The target was the anti-sigma factor antagonist from Micromonospora.

Target sequence: MSIGPFTVAEGRGRLVVTGEIDIATSGELASVLADLLDGAPPAALELDFGGVRFLDSSGILVLLRAQGRAADRGCRLTVADVQPTVRRVLEITGVLELLGLGTSAEAADDAPPIR

Starting nanobody, numbered sequentially along the chain: EVQLLESGGGEVQPGGSLRLSCAASGFTIRNSDMSWYRQAPGKQREWVSVITKKGEIKYAESVKGRFTISRDNAKNTLYLQMSSLRAEDTAVYYCAKGFIGKRLSIIKYWGQGTLVTVKP

Predicted complex (target, then binder):
């Protein structure tokens, strides 16, 4: 994915999220995701969490609801570049693989030997 | 649809000045948080400046005192006035639209970028 402009024509989208996601801020993330997913969503939407320093249960709920909404609309929503502390929260709550944060090696492991 | 088009980049000597423009369409710039980012060759894109819909302005420390962000709501255009340019300011400069709050920012739309080259 290039850093270029967001375009639905390429079937991919990317949001760059920076800061803290908690009960006081998670509504803004929900609103942005809802606007995207209610319109003409891309086939793949990546949330770049490289700048996300904090994530709590309110943010996880937003991500889970957005994931379900995306799936209903044929959009693969993933999260990328998570910091170690945020990754740990996603691990403890059991949502890593749902958000695409397992490993890219799982996809590679599935492909070559069986085909 | 939201579109952002940067212009005004070019080649300049150290100490020189340039004004970048970002023409916006598909939304009203007055009602949005708008920012500038830049990306030097081989580096990650970095934040430069923001003007929020409430009119609050902030700058990265590396450009504070040298760069000025502004907007012209009648022309629906964002500006970055760059002065006292240095070689390290060489980069592609991007206009960006998204939510920019005190504790969370979410950037969805980027322009195509305009190249600024500061030659020794």
């Amino acid at each position: 994915m290039s850093i270029g402009p967001f375009t639905v024509a390429e079937g991919r989208g990317r949001l760059v999220v920076t800061g803290e996601i908690d009960i006081a801020t998670s509504g803004e993330l929900a609103s942005v995701l809802a606007d995207l997913l209610d319109g003409a969503p891309p086939a793949a939407l990546e949330l770049d969490f490289g700048g996300v320093r904090f994530l709590d249960s309110s943010g996880i709920l937003v991500l889970l609801r957005a994931q379900g909404r995306a799936a209903d609309r044929g959009c693969r929503l993933t999260v990328a570049d998570v910091q170690p502390t945020v990754r740990r929260v996603l691990e403890i709550t059991g949502v890593l693989e749902l958000l695409g944060l397992g490993t890219s090696a799982e996809a590679a492991d599935d492909a070559p030997p069986i085909r | 649809e939201v579109q952002l088009l940067e212009s005004g980049g070019g080649e300049v000597q150290p100490g020189g000045s340039l004004r970048l423009s970002c023409a916006a369409s598909g939304f009203t710039i007055r009602n949005s948080d708008m920012s500038w980012y830049r990306q030097a060759p081989g580096k990650q894109r970095e934040w430069v400046s923001v003007i929020t819909k409430k009119g609050e302005i902030k700058y990265a420390e590396s450009v504070k005192g040298r760069f000025t962000i502004s907007r012209d709501n009648a022309k629906n255009t964002l500006y970055l006035q760059m002065s006292s340019l240095r070689a390290e300011d060489t980069a592609v400069y991007y206009c960006a639209k998204g939510f920019i709050g005190k504790r969370l920012s979410i950037i969805k739309y980027w322009g195509q970028g305009t190249l600024v080259t500061v030659k020794p």

All structures and binding effects described here were computed rather than measured.

The first step made the replacement L104F in the binder's CDR3 loop, and its predicted consequence for complex formation was a large loss. In the parent (the best design so far), L104 rested against T25 in a target loop. With phenylalanine, the binder could not be placed reliably, perhaps because the site suited the particular shape of leucine.

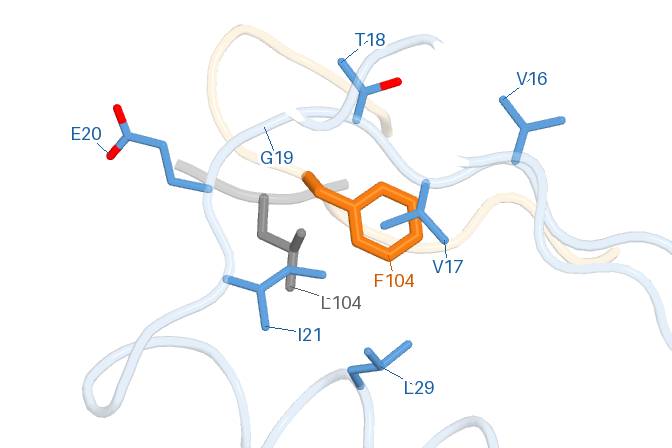
L104F overlaid on the parent's pose near target G19, E20 and I21, with the old side chain gray, the new one orange and target residues blue. The close-ups each come from a single predicted structure, whose polar contacts are dashed; the text counts only contacts that most of the models share.

Binding was next examined for L104T with Y109W, and the predicted result was a large loss relative to the parent. Binder L104 and Y109 had lain against target T25 and F6, respectively. The variant had no dependable bound structure, and the effect of the smaller, polar threonine could not be separated from that of the bulkier tryptophan.

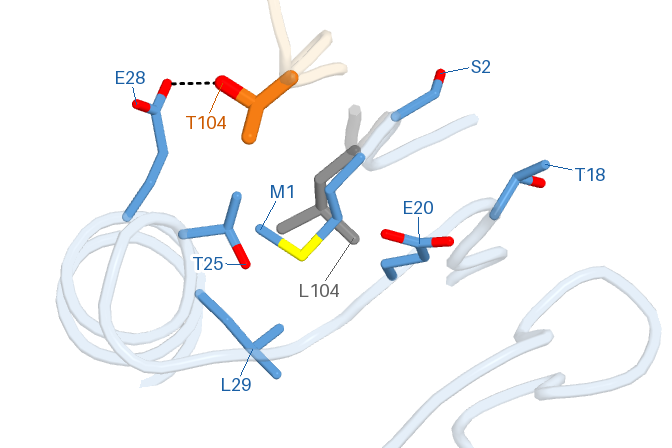
L104T with target T18, E20, T25 and L29.

Predicted binding by the K108G variant resembled that of the parent, which was retained. Binder K108 had packed against target F6, L15 and L36, whereas glycine only grazed target F6, R14 and L15. The lysine's contacts apparently brought little net benefit.

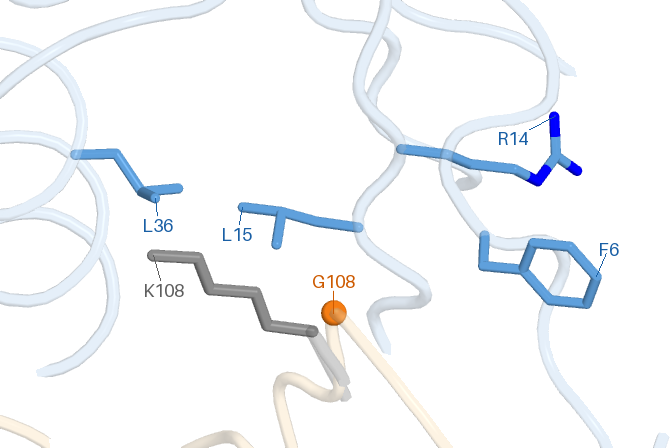
K108G with target F6, R14, L15 and L36.

Introduced together, F99R and L104H were a severe setback for predicted binding. Binder F99, also in CDR3, had leaned on E28 in a target helix, and L104 on target T25. Arginine could in principle pair with that glutamate, but no credible complex emerged, and neither replacement could be blamed alone.

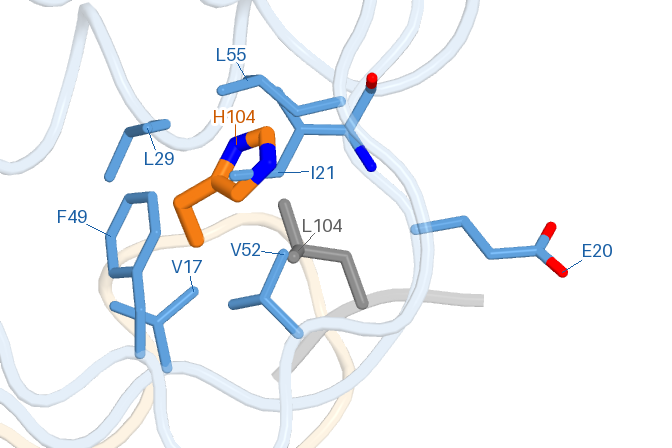
L104H overlaid on the parent's pose near target V17, E20, I21 and L29.

The next step combined I107N and K108L, and the computed consequence was a large loss. The backbone of binder I107 had hydrogen-bonded to that of V16 in a target strand, while K108 lay against target F6, L15 and L36. The variant found no convincing placement. Asparagine favors extended strands less than isoleucine does, a possible cause that this pair did not isolate.

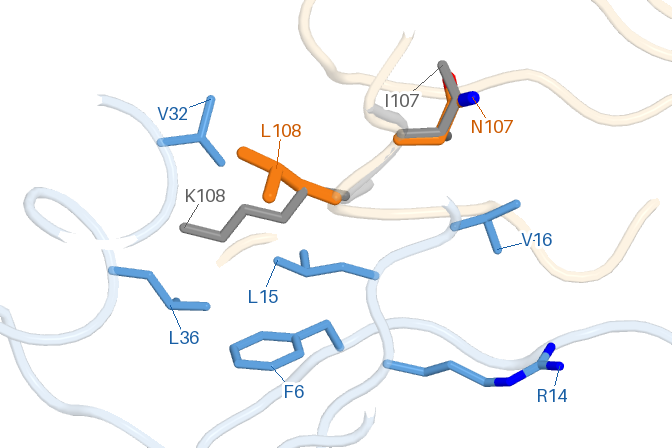
I107N and K108L with target F6, L15, V16 and L36.

For S105R, the predicted result was a gain in binding over the parent. Binder S105 had made a backbone hydrogen bond with T18 in the target strand. Arginine kept the bond and also packed against T18, suggesting that its longer side chain reached surface that serine could not. S105R was carried forward.

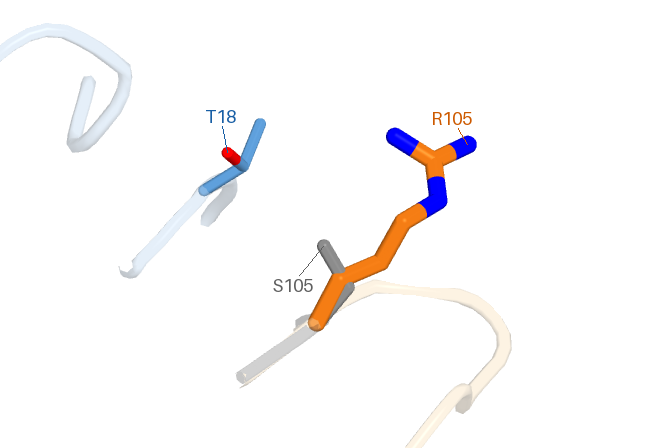
S105R with target T18.

Modelled binding by the variant carrying F99T and I106T fell far behind that of the new parent. Binder F99 had contacted target E28, and I106 had nestled among target L15, V17, L29 and V32, between strand and helix. No reliable complex was obtained. A hydroxyl group would probably suit that hydrophobic pocket poorly, although removing the ring at binder position 99 may also have mattered.

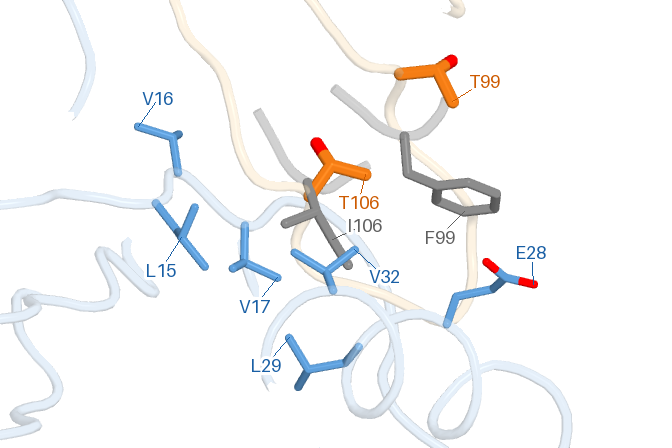
F99T and I106T overlaid on the parent's pose near target L15, V17, E28, L29 and V32.

Introduced into the parent, K108R improved predicted binding and was kept alongside S105R. Arginine preserved the lysine's packing against target L15 and L36 but gave up target F6. Both side chains offer a flexible hydrocarbon stem with a charged tip, and the contacts did not explain the gain.

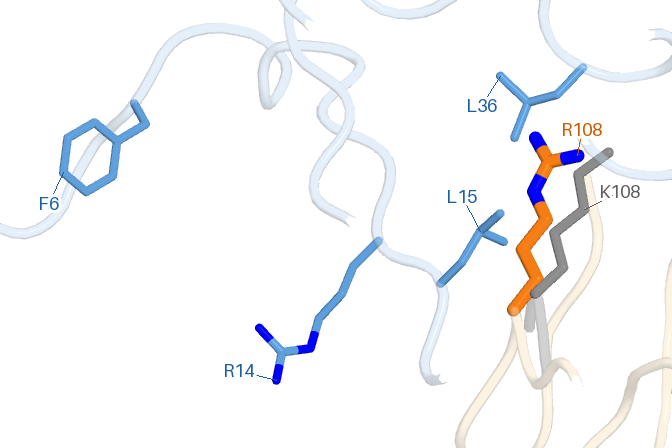
K108R with target F6, R14, L15 and L36.

L104H was then tried alone, and its predicted consequence was a large loss. Where leucine had met target T25, histidine left the binder without a well-defined position. This polar ring was thus damaging even without the accompanying F99R.

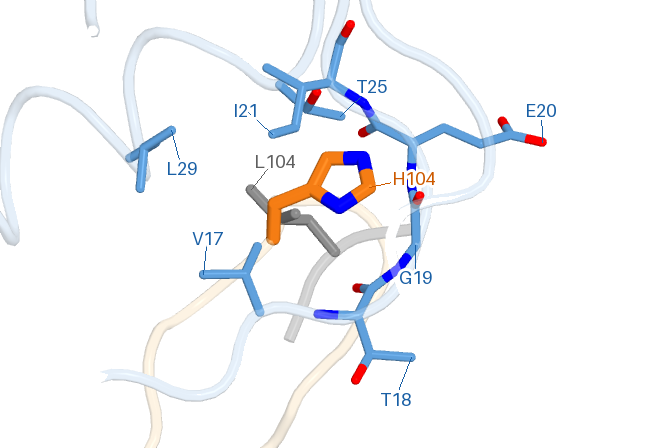
L104H overlaid on the parent's pose near target G19, E20 and T25.

When I107M was examined, the result was parity in predicted binding, and the parent stayed. Methionine maintained the backbone hydrogen bond with target V16, as expected of an interaction that uses no side-chain atoms. A salt bridge appeared between binder framework residue R45 and target D48, without evident advantage.

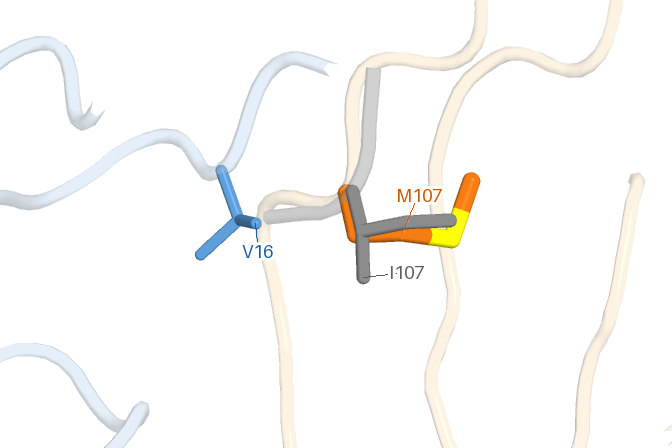
I107M with target V16.

Computed binding by the I107G variant trailed that of the parent by a wide margin. Glycine has the backbone atoms that isoleucine used to bond with target V16, yet no trustworthy complex resulted. Since methionine had been tolerated, glycine's flexibility may have made the extended backbone too costly to hold in place.

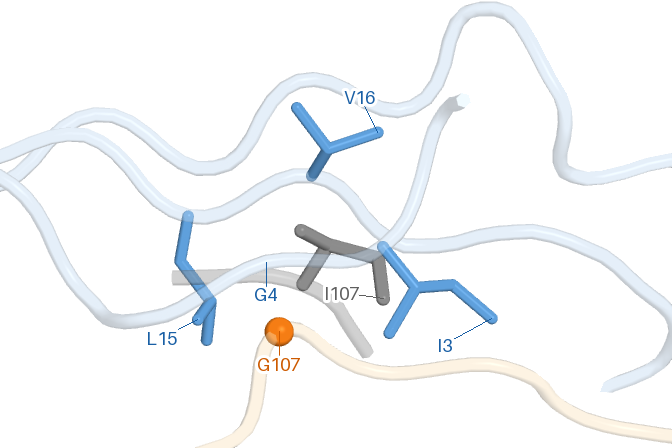
I107G with target I3, G4, L15 and V16.

Placed in this binder, L104Y was a major setback for predicted binding. Leucine's contact with target T25 gave way to an uncertain placement of the whole nanobody. As with phenylalanine and histidine, a flat ring seemed a poor substitute for a branched aliphatic side chain.

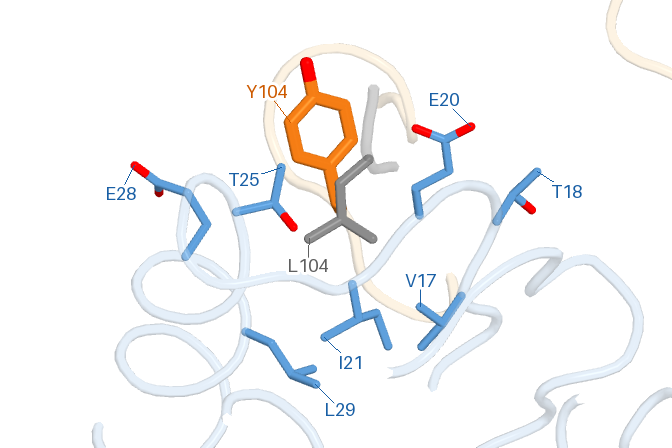
L104Y overlaid on the parent's pose near target E20, T25, E28 and L29.

R108V followed, and its modelled consequence was a large loss. Valine still touched target L15 and L36, as arginine had. Elsewhere, binder W110 lost its packing against target V16, while binder Q112 gained contact with target I3. The short, branched side chain may have changed how the neighboring framework sat on the target.

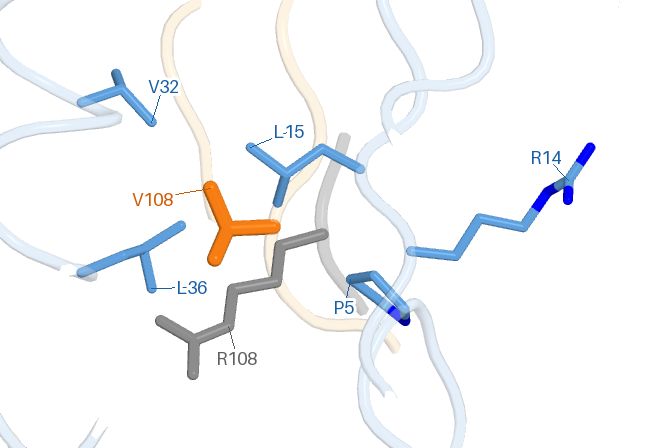
R108V with target R14, L15, V32 and L36.

Binding was also evaluated for R108Y, with a predicted result far below the parent's. Tyrosine retained arginine's contact with target L15 but exchanged target L36 for V32. Together with the valine result, this suggested that hydrophobic neighbors did not make the site a good home for just any hydrophobic side chain.

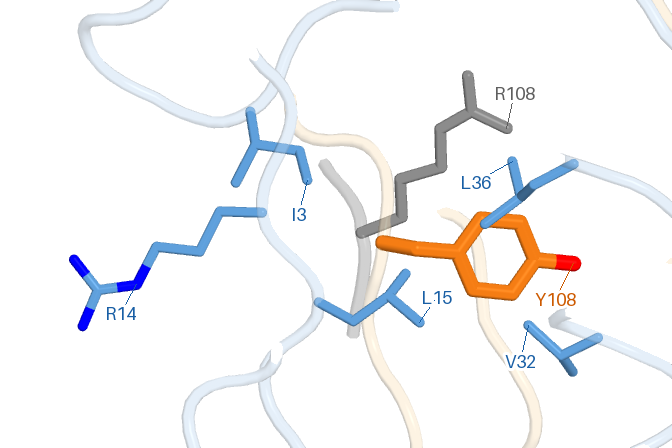
R108Y with target R14, L15, V32 and L36.

Predicted binding by the L104R variant lagged far behind that of the parent. Leucine had rested on target T25, and with arginine no bound arrangement could be assigned with confidence. Although target E20 and E28 lay nearby, a positive charge apparently could not make up for leucine's fit.

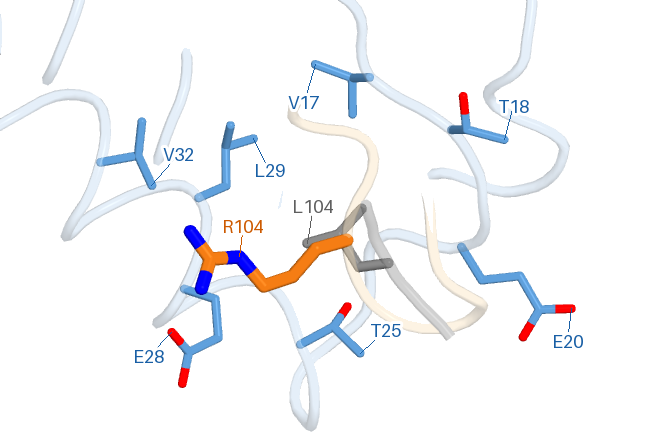
L104R overlaid on the parent's pose near target E20, T25 and E28.

Introduced together, F99H and R103H were an improvement for predicted binding, and both were carried forward. Binder H99 kept phenylalanine's packing against target E28, added a hydrogen bond to it and reached target V32. Binder H103 preserved the backbone hydrogen bond with target E20 but lost arginine's salt bridges to target E20 and D22 and its contact with T25. The new helix contacts may have outweighed those losses, but neither replacement was tested alone.

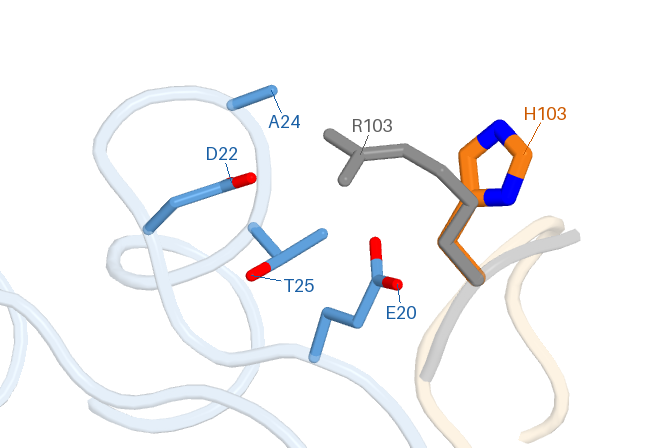
R103H with target E20, D22, A24 and T25.

H103Q was next paired with I107W, and the computed consequence was a large loss. Both positions kept their backbone hydrogen bonds, to target E20 and V16 respectively, and tryptophan added packing against V16. The binder shifted, however: its L104 reached target V17 and its R108 formed a salt bridge with target D35, while its H99 left target V32. The added contacts may have come at the price of a poorer overall fit, caused by either replacement or both.

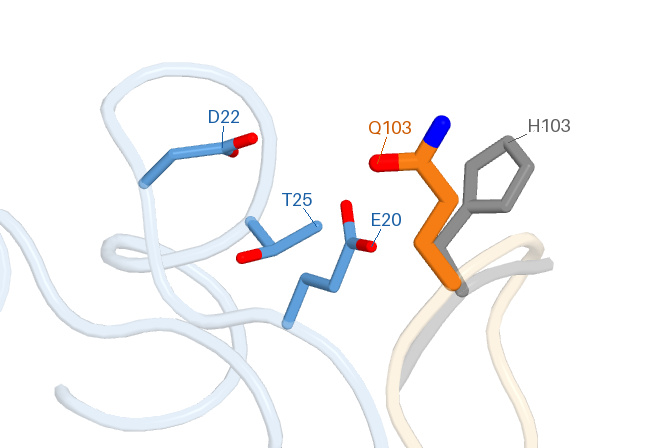
H103Q with target E20, D22 and T25.

For L104G with R105H, the predicted result was far weaker binding than the parent's. In that parent, binder L104 lay against target G19 and T25, and R105 retained only its backbone bond with target T18. The variant could not be positioned reliably. Losing leucine was a plausible cause, given the earlier steps, though R105H could have contributed.

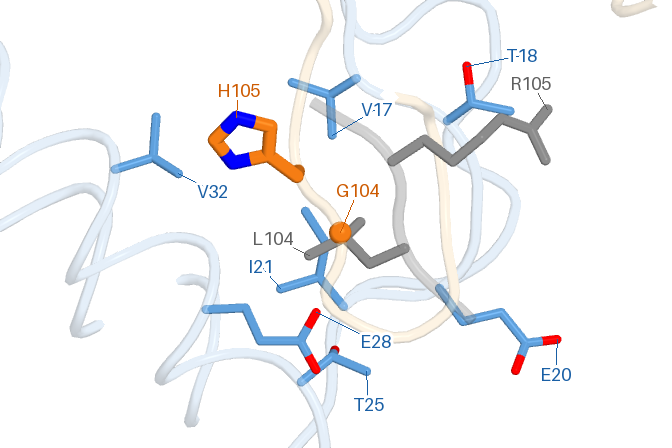
L104G and R105H overlaid on the parent's pose near target T18, E20 and T25.

The best design overall carried F99H, R103H, S105R and K108R. It was predicted to bind far better than the starting nanobody, and its interface was modelled with confidence.

Final sequence: EVQLLESGGGEVQPGGSLRLSCAASGFTIRNSDMSWYRQAPGKQREWVSVITKKGEIKYAESVKGRFTISRDNAKNTLYLQMSSLRAEDTAVYYCAKGHIGKHLRIIRYWGQGTLVTVKP

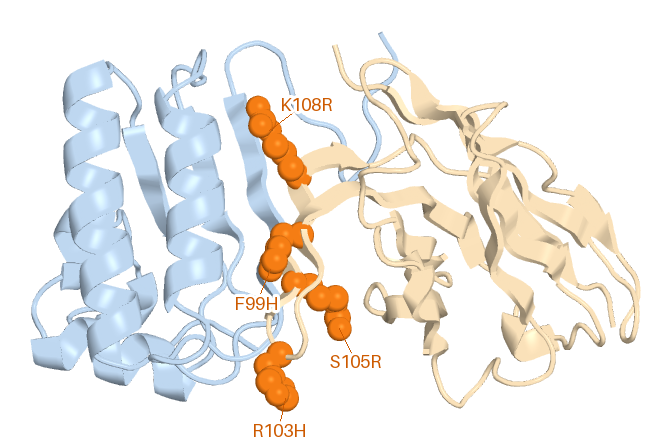
The whole final complex, with the target pale blue, the binder pale orange and the side chains that differ from the start as orange spheres.

For this target, the predictions favored a CDR3 that ran along the target strand and adjoining loop, with binder positions 103, 105 and 107 bonding through their backbones to target E20, T18 and V16. Arginine was preferred to serine at 105, and isoleucine or methionine served at 107. Between these positions, the favored side chains were aliphatic: binder L104 against target G19 and T25, and binder I106 in the pocket of target L15, V17, L29 and V32, although I106 was never replaced alone. Arginine did best at binder position 108, across target L15 and L36. Histidines at binder positions 99 and 103 were favored as a pair, with H99 hydrogen-bonding to target E28. Binder framework residues R45, Y94 and W110 completed the interface around target F6.

The predictions disfavored every variant that replaced binder L104, as well as glycine at 107 and valine or tyrosine at 108. They also argued against the pairs F99T with I106T, I107N with K108L, and H103Q with I107W. Extra salt bridges were no guarantee of a gain, and preserving the backbone pairing and the aliphatic fit appeared to matter more.